The target is a ParB-like nuclease domain-containing protein from Cytophagales, possibly a single domain of it.

Target sequence: MNLKAQLLELIKAEELDLLSSHKTLSLPVIERIYKKMRLNLRFGSIQVDKDIILNGHHRYLASRLANFPVDQVPGIKTAAKELIEWQNVELVEDDWDTEAKIRYLNKEDARYNDMSLEELLAKLDTIN

Starting minibinder sequence: MKLTIEQQEELYRLTFERYMELGYSELDSHRAASLALKLIERFKDADSFEETVQGIYEAIASYDLEEVKSDY

Predicted complex (target, then binder):
């Protein structure tokens, strides 16, 4: 079952305890984070206000799919935040991240997990 | 000036850190850094990396960061 199908099953089962503030999310971004979580890489806390995710939607979905914990901290709510139920969120194939951003994030993820970039890249090569 | 992939990555880092230091949220700082990468083409005629960065920082101020797709 591909990543999109697995996420749709998770949404259908109503196993998500937080709500989205985004109408669309990028499947390639979720997949990159998911693979890192499968390799036991930790990520920073997501920002939440009263069950609404303010930042970290991709990390949240990846964490639920991988059954891998991510901490929550209170975020600063903007006045225009919209509450979106997950069945109304579109999971798009468009990759929101450029190669430069992906390279930057790999370096930050390695640093956050006390490993070298080379070690992280080698670990990523072990997973499809 | 055409930026190498390493320079683009450095532009991202510099922009993100600048906005964090200015007190923007992590989300808005990622939005600013992502926008900076999109603005490189507008400054292809700049003479240096530093001139490109300075021009981008001035240009970012005219955008609405809430419309930039970025969520990590």
């Amino acid at each position: 079952m591909n990543l999109k199908a697995q996420l749709l099953e998770l949404i259908k089962a109503e196993e998500l305890d937080l709500l989205s503030s985004h109408k669309t999310l990028s499947l390639p971004v979720i997949e990159r984070i998911y693979k890192k979580m499968r390799l036991n890489l930790r990520f920073g806390s997501i920002q939440v206000d009263k069950d609404i995710i303010l930042n970290g939607h991709h990390r949240y979905l990846a964490s639920r799919l991988a059954n891998f914990p991510v901490d929550q901290v209170p975020g600063i709510k903007t006045a225009a935040k919209e509450l979106i139920e997950w069945q109304n969120v579109e999971l798009v194939e468009d990759d929101w991240d450029t190669e430069a951003k992906i390279r930057y994030l790999n370096k930050e993820d390695a640093r956050y997990n006390d490993m070298s970039l080379e070690e992280l890249l080698a670990k990523l090569d072990t997973i499809n | 000036m055409k930026l190498t992939i390493e320079q683009q990555e450095e532009l991202y880092r510099l922009t993100f850190e600048r906005y964090m230091e200015l007190g923007y949220s992590e989300l808005d700082s990622h939005r600013a850094a992502s926008l900076a990468l999109k603005l490189i083409e507008r400054f292809k005629d700049a003479d240096s990396f530093e001139e490109t960065v300075q021009g981008i920082y001035e240009a970012i101020a005219s955008y609405d960061l809430e419309e930039v797709k970025s969520d990590y």

All structures and binding effects described here come from computation, not from measurement.

Round 1 combines E6→L, E26→K and E66→I in the binder, and is predicted to impair binding. In helix 1, leucine cannot keep the salt bridge from E6 to target R103. In helix 2, K26 brings a positive charge near target R59, while loop residue I66 finds no lasting contact. Either electrostatic change could contribute, and the starting sequence remains the working design.

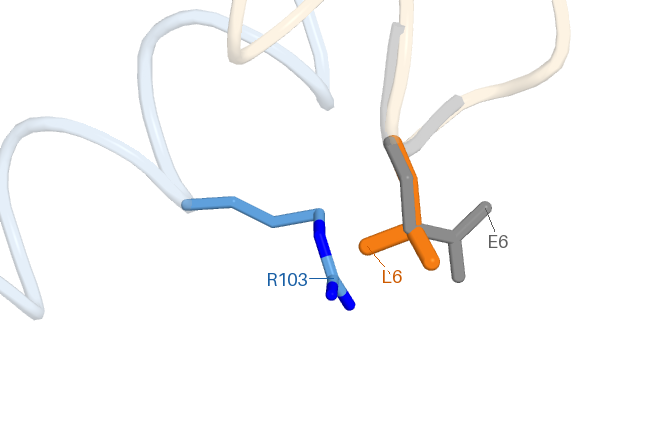
E6→L beside target R103, with the old side chain in gray, the new one in orange and target residues in blue. Throughout, dashed lines are the polar contacts of just the one model drawn; a bond that most other predictions lack is treated as absent in the text.

Round 2 pairs Y12→F with Y72→W. The predicted effect is negative, and neither swap is kept. F12 lies against target K101 and Y104 just as the tyrosine does. At the binder's C-terminus, W72 retains a backbone hydrogen bond to target R59 but loses the side-chain contacts with I33, F43, R59 and L105 and the hydrogen bond to D109. A poor fit of the larger ring is the likelier cause.

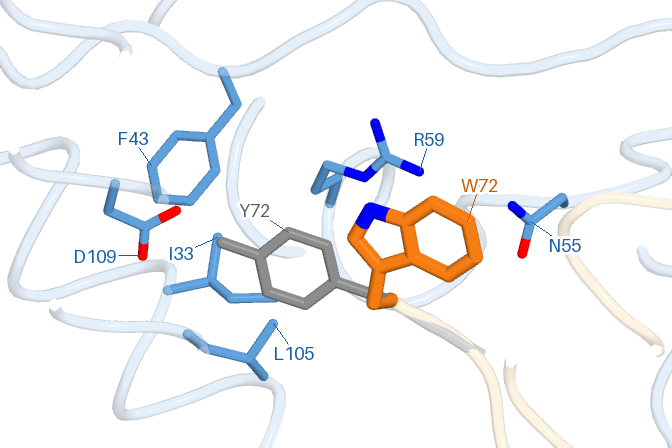
Y72→W with target I33, F43, R59, L105 and D109.

In round 3, E6→G, K69→I and Y72→W together are expected to hurt greatly, so the working design stands. Glycine removes the salt bridge to target R103 and may destabilize helix 1. W72 again misses target I33, F43, L105 and D109, and binder I5 and L37 lose touch with target A100. In the C-terminal loop, I69 preserves the lysine's contact with target W96.

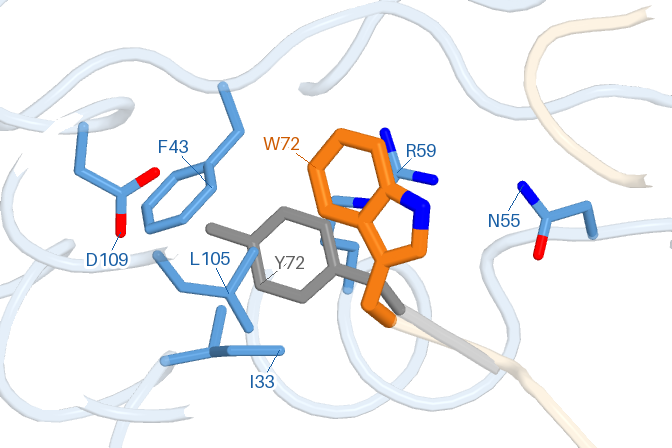
Y72→W among target I33, F43, N55, R59, L105 and D109.

Round 4 makes the adjacent swaps K69→R and S70→D, which are predicted to improve binding. R69 stays against target W96 and adds a salt bridge to D94. D70 replaces the serine's hydrogen bond to target K101 with a salt bridge, although it sits near the negative D97. The new charge pairs plausibly outweigh that repulsion. Both swaps enter the working design.

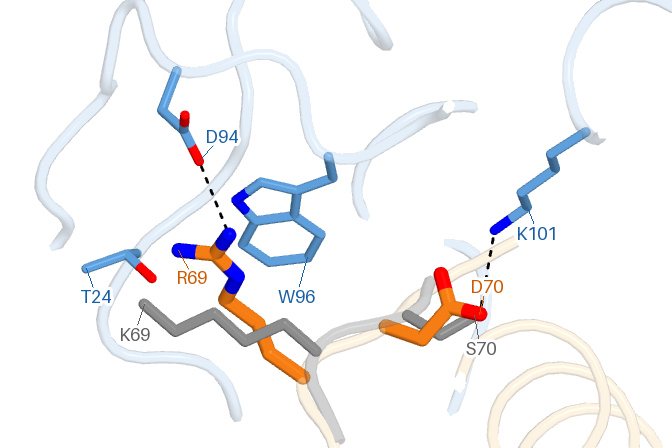
K69→R and S70→D with target D94, W96 and K101.

F16→M, alone in round 5, is predicted to boost binding and is carried forward. This helix 1 phenylalanine only grazes target Y104, whereas methionine rests against it, perhaps because a flexible chain adapts more easily to the ring. Binder L37 also gains contact with target T98.

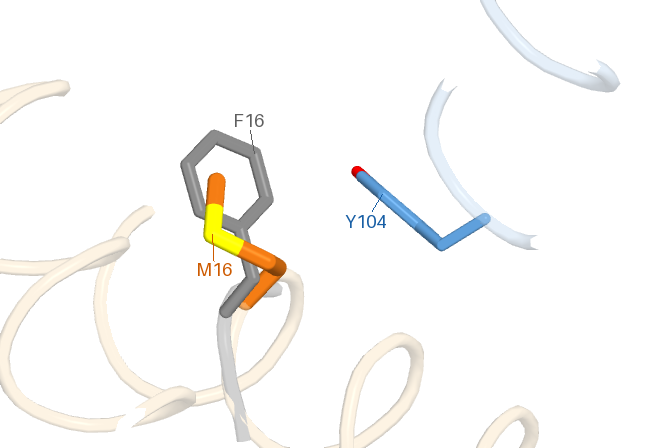
F16→M beside target Y104.

For round 6, with E9→Q, R13→I and H30→E, the predicted effect is strongly negative. In helix 1, neutral Q9 gives up the salt bridges to target R103 and K107, and both Q9 and the shorter I13 fall away from Y104. In helix 2, E30 loses the histidine's faint contacts. Binder D71 also loses its hydrogen bonds to target H58. The weakened helix 1 contacts are a likely cause, and all three swaps are dropped.

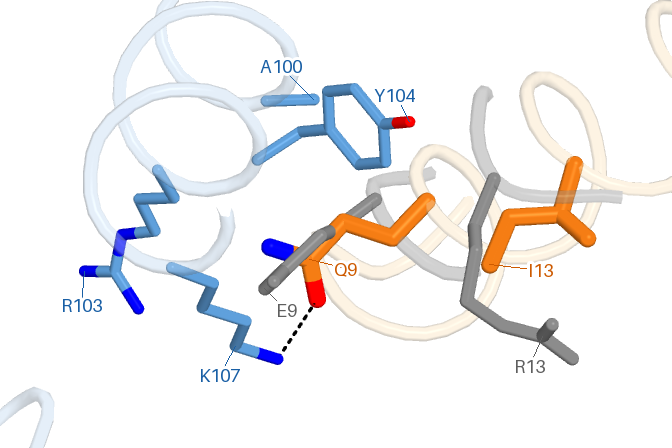
E9→Q and R13→I with target A100, R103, Y104 and K107.

Round 7 tests Y72→D, which is predicted to leave binding essentially unchanged. In the working design, Y72 touches target R59 and L105. Aspartate gives up this packing but keeps backbone hydrogen bonding to R59 and forms a salt bridge with target K101, close to the like-charged D97. Gains and losses appear to cancel, suggesting that an aromatic ring is dispensable here. Y72 stays.

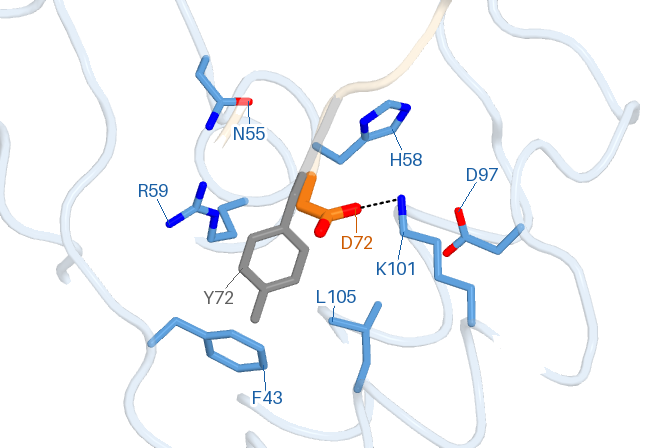
Y72→D with target R59, D97, K101 and L105.

Round 8 introduces R13→Q, D70→Q and D71→E, and is predicted to diminish binding sharply. Q13 still contacts target Y104, but Q70 forfeits the salt bridge to K101. Binder D71 normally hydrogen-bonds to the side chains of target H22, H57 and H58 and to the backbone from G56 to H58. Glutamate, one methylene longer, loses this whole network and makes only a backbone hydrogen bond to target K101. The site probably needs aspartate's short reach, though that swap is not tested alone. None is retained.

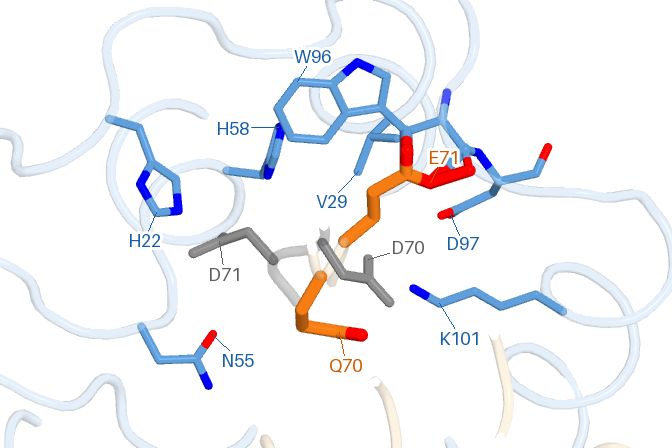
D70→Q and D71→E with target H22, H58, W96 and K101.

The helix 1 swaps of round 9, E9→D, R13→F and M16→I, are expected to hurt substantially and are set aside. D9 keeps the salt bridge to target R103 but no longer reaches Y104 or K107, so charge alone seems insufficient. F13 scarcely meets target Y104, while I16 maintains that contact. Binder I5 also detaches from target E99, A100 and R103.

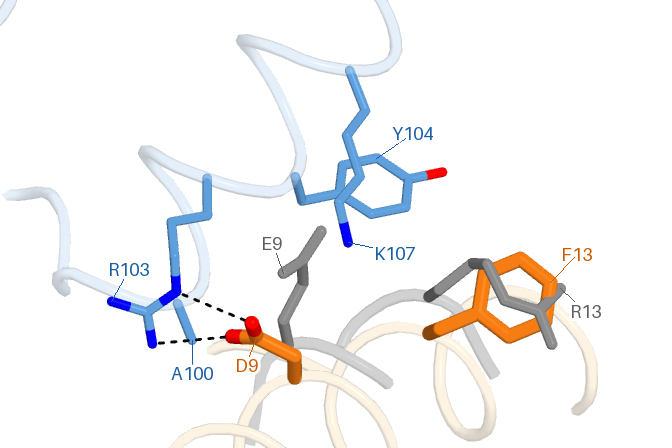
E9→D and R13→F with target R103, Y104 and K107.

In round 10, I5→V and the reversal R69→K are predicted to impair binding. The smaller V5, early in helix 1, still touches target E99 and R103 but not A100. K69 stays against target W96 and trades the D94 salt bridge for a hydrogen bond to T24. Binder L37 also loses target T98 and A100. The effects cannot be separated, and I5 and R69 remain.

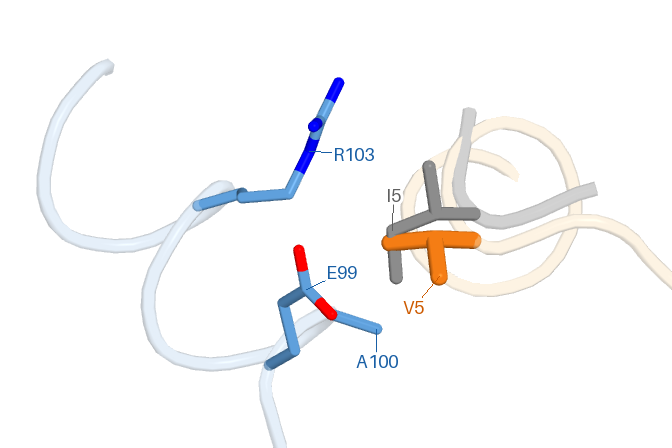
I5→V with target E99, A100 and R103.

Round 11 brings together E26→D, L27→A and Y72→R, with a positive predicted effect. In helix 2, position 26 has no stable contact before or after, and A27 touches target N55 as leucine does. R72 lies along target I33, F43 and L105, forms a salt bridge with D109 and hydrogen-bonds backbone to backbone with H58 and R59. A long chain with a charged tip may suit this mixed surface, despite nearby target K36. Elsewhere, binder S34 gains a hydrogen bond to target K101, while binder E9 loses its salt bridge to R103. All three swaps join the working design.

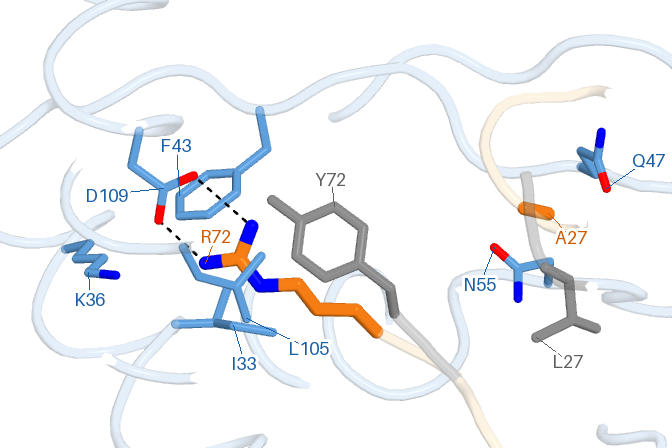
Y72→R and L27→A with target I33, K36, F43, N55, L105 and D109.

No appreciable change in binding is predicted for E66→K in round 12. This loop glutamate only brushes target T78, A79 and K81, and lysine makes no persistent contact. Tolerance of a charge reversal suggests a peripheral position. E66 is left in place.

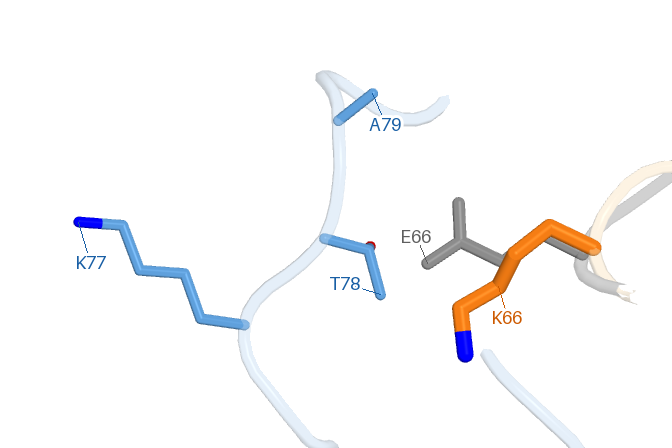
E66→K near target K77, T78 and A79.

Round 13 applies R31→Y in helix 2, which is expected to hurt and is not adopted. Arginine has only marginal contact with target L54 and N55, and tyrosine has none that lasts, so direct contacts explain little. The effect may be indirect: binder R69 loses its salt bridge to target D94, and binder D71 loses packing against N55 and G56.

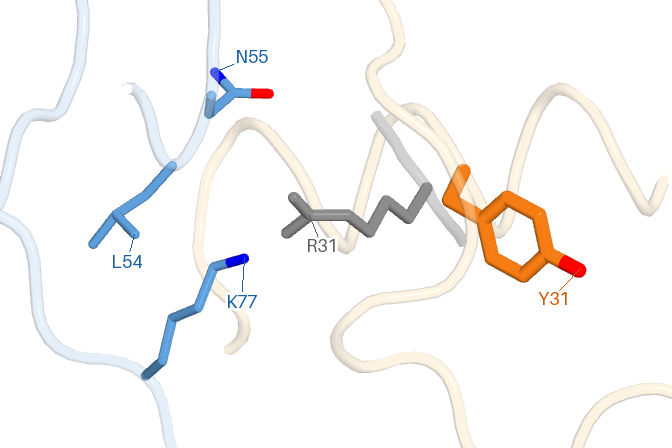
R31→Y near target L54, N55 and K77.

With Q8→M and E66→Q in round 14, the predicted effect is about neutral. In helix 1, M8 skims target A100 as glutamine does, and Q66 settles against target T78. Binder I5 and L37 regain target A100, and binder E9 recovers its salt bridge to R103. The added contacts bring no clear predicted benefit, so the working design is unchanged.

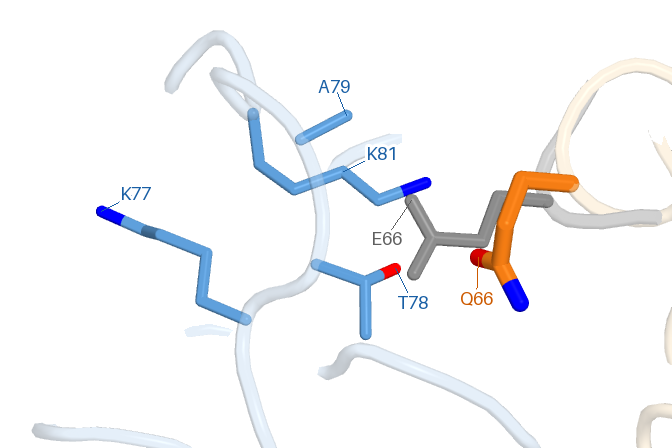
E66→Q with target T78, A79 and K81.

Round 15 combines I5→Y, L37→D and R72→Q, and is predicted to diminish binding. The bulkier Y5 loses target E99 and R103, and neighboring binder E6 loses its salt bridge to R103. Q72 keeps the backbone bonds and adds a hydrogen bond to target K101, but leaves I33, F43, L105 and D109. In helix 2, D37 gains a hydrogen bond to target T98, apparently too little to compensate. The swaps are discarded.

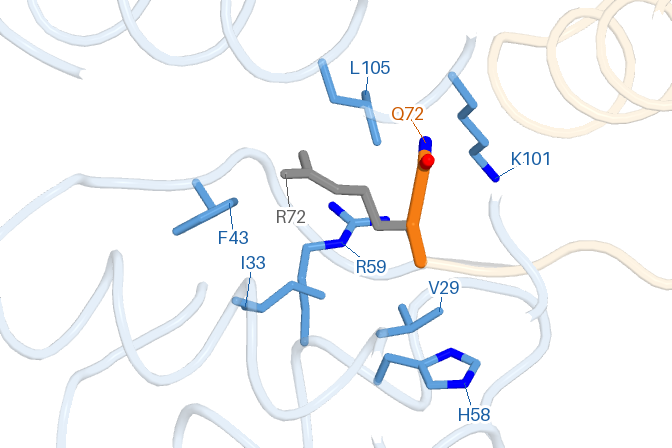
R72→Q with target I33, F43, H58, R59, K101 and L105.

In round 16, the single swap E9→R is predicted to impair binding severely. E9 lies against target R103, Y104 and K107 and forms a salt bridge with K107. Arginine instead touches target T98 and hydrogen-bonds to the D95 backbone. The binder shifts position, and its I5 and E6 lose their hold on target R103. Repulsion from the target's positive R103 and K107 is a likely cause. E9 is retained.

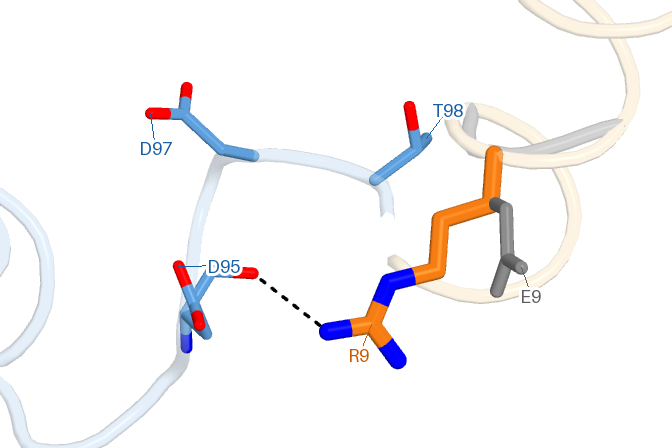
E9→R with target D95, D97 and T98, the old binder superimposed on the new pose.

The best design overall is the one from round 11, carrying F16→M, E26→D, L27→A, K69→R, S70→D and Y72→R. It is predicted to bind far better than the start, and its interface is modelled with confidence.

Final sequence: MKLTIEQQEELYRLTMERYMELGYSDADSHRAASLALKLIERFKDADSFEETVQGIYEAIASYDLEEVRDDR

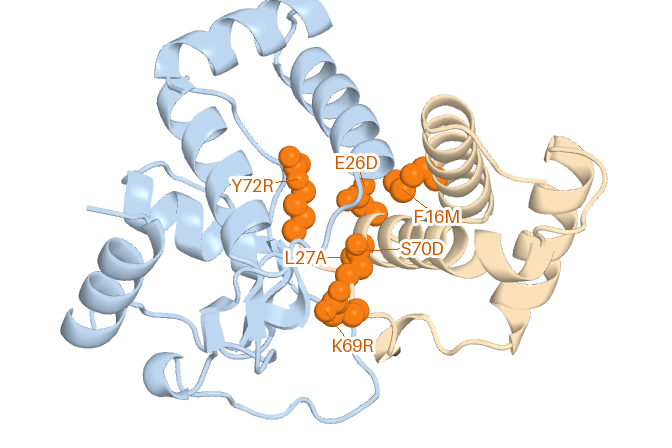
The final complex, with the target in pale blue, the binder in pale orange and side chains that differ from the start as orange spheres.

The predictions favor an interface carried by the binder's first helix and C-terminal loop. On the helix, they favor glutamates at 6 and 9 facing target R103 and K107, isoleucine at 5 against target E99 and R103, and Y12, R13 and a flexible M16 around target Y104. In the loop, they favor arginine at 69 for target D94 and W96, aspartate at 70 for K101, and aspartate at 71 for H22 and the G56 to H58 segment. Position 72 tolerates tyrosine or aspartate, but the best design has an arginine spanning target I33, F43, L105 and D109. Position 66 appears permissive.

The clearest swaps to avoid are arginine at 9 and tyrosine at 31, each predicted to hurt on its own. On the weaker evidence of combined swaps, the predictions also disfavor neutralizing E6 or E9, shortening E9, lengthening D71, resizing I5 and placing tryptophan at 72.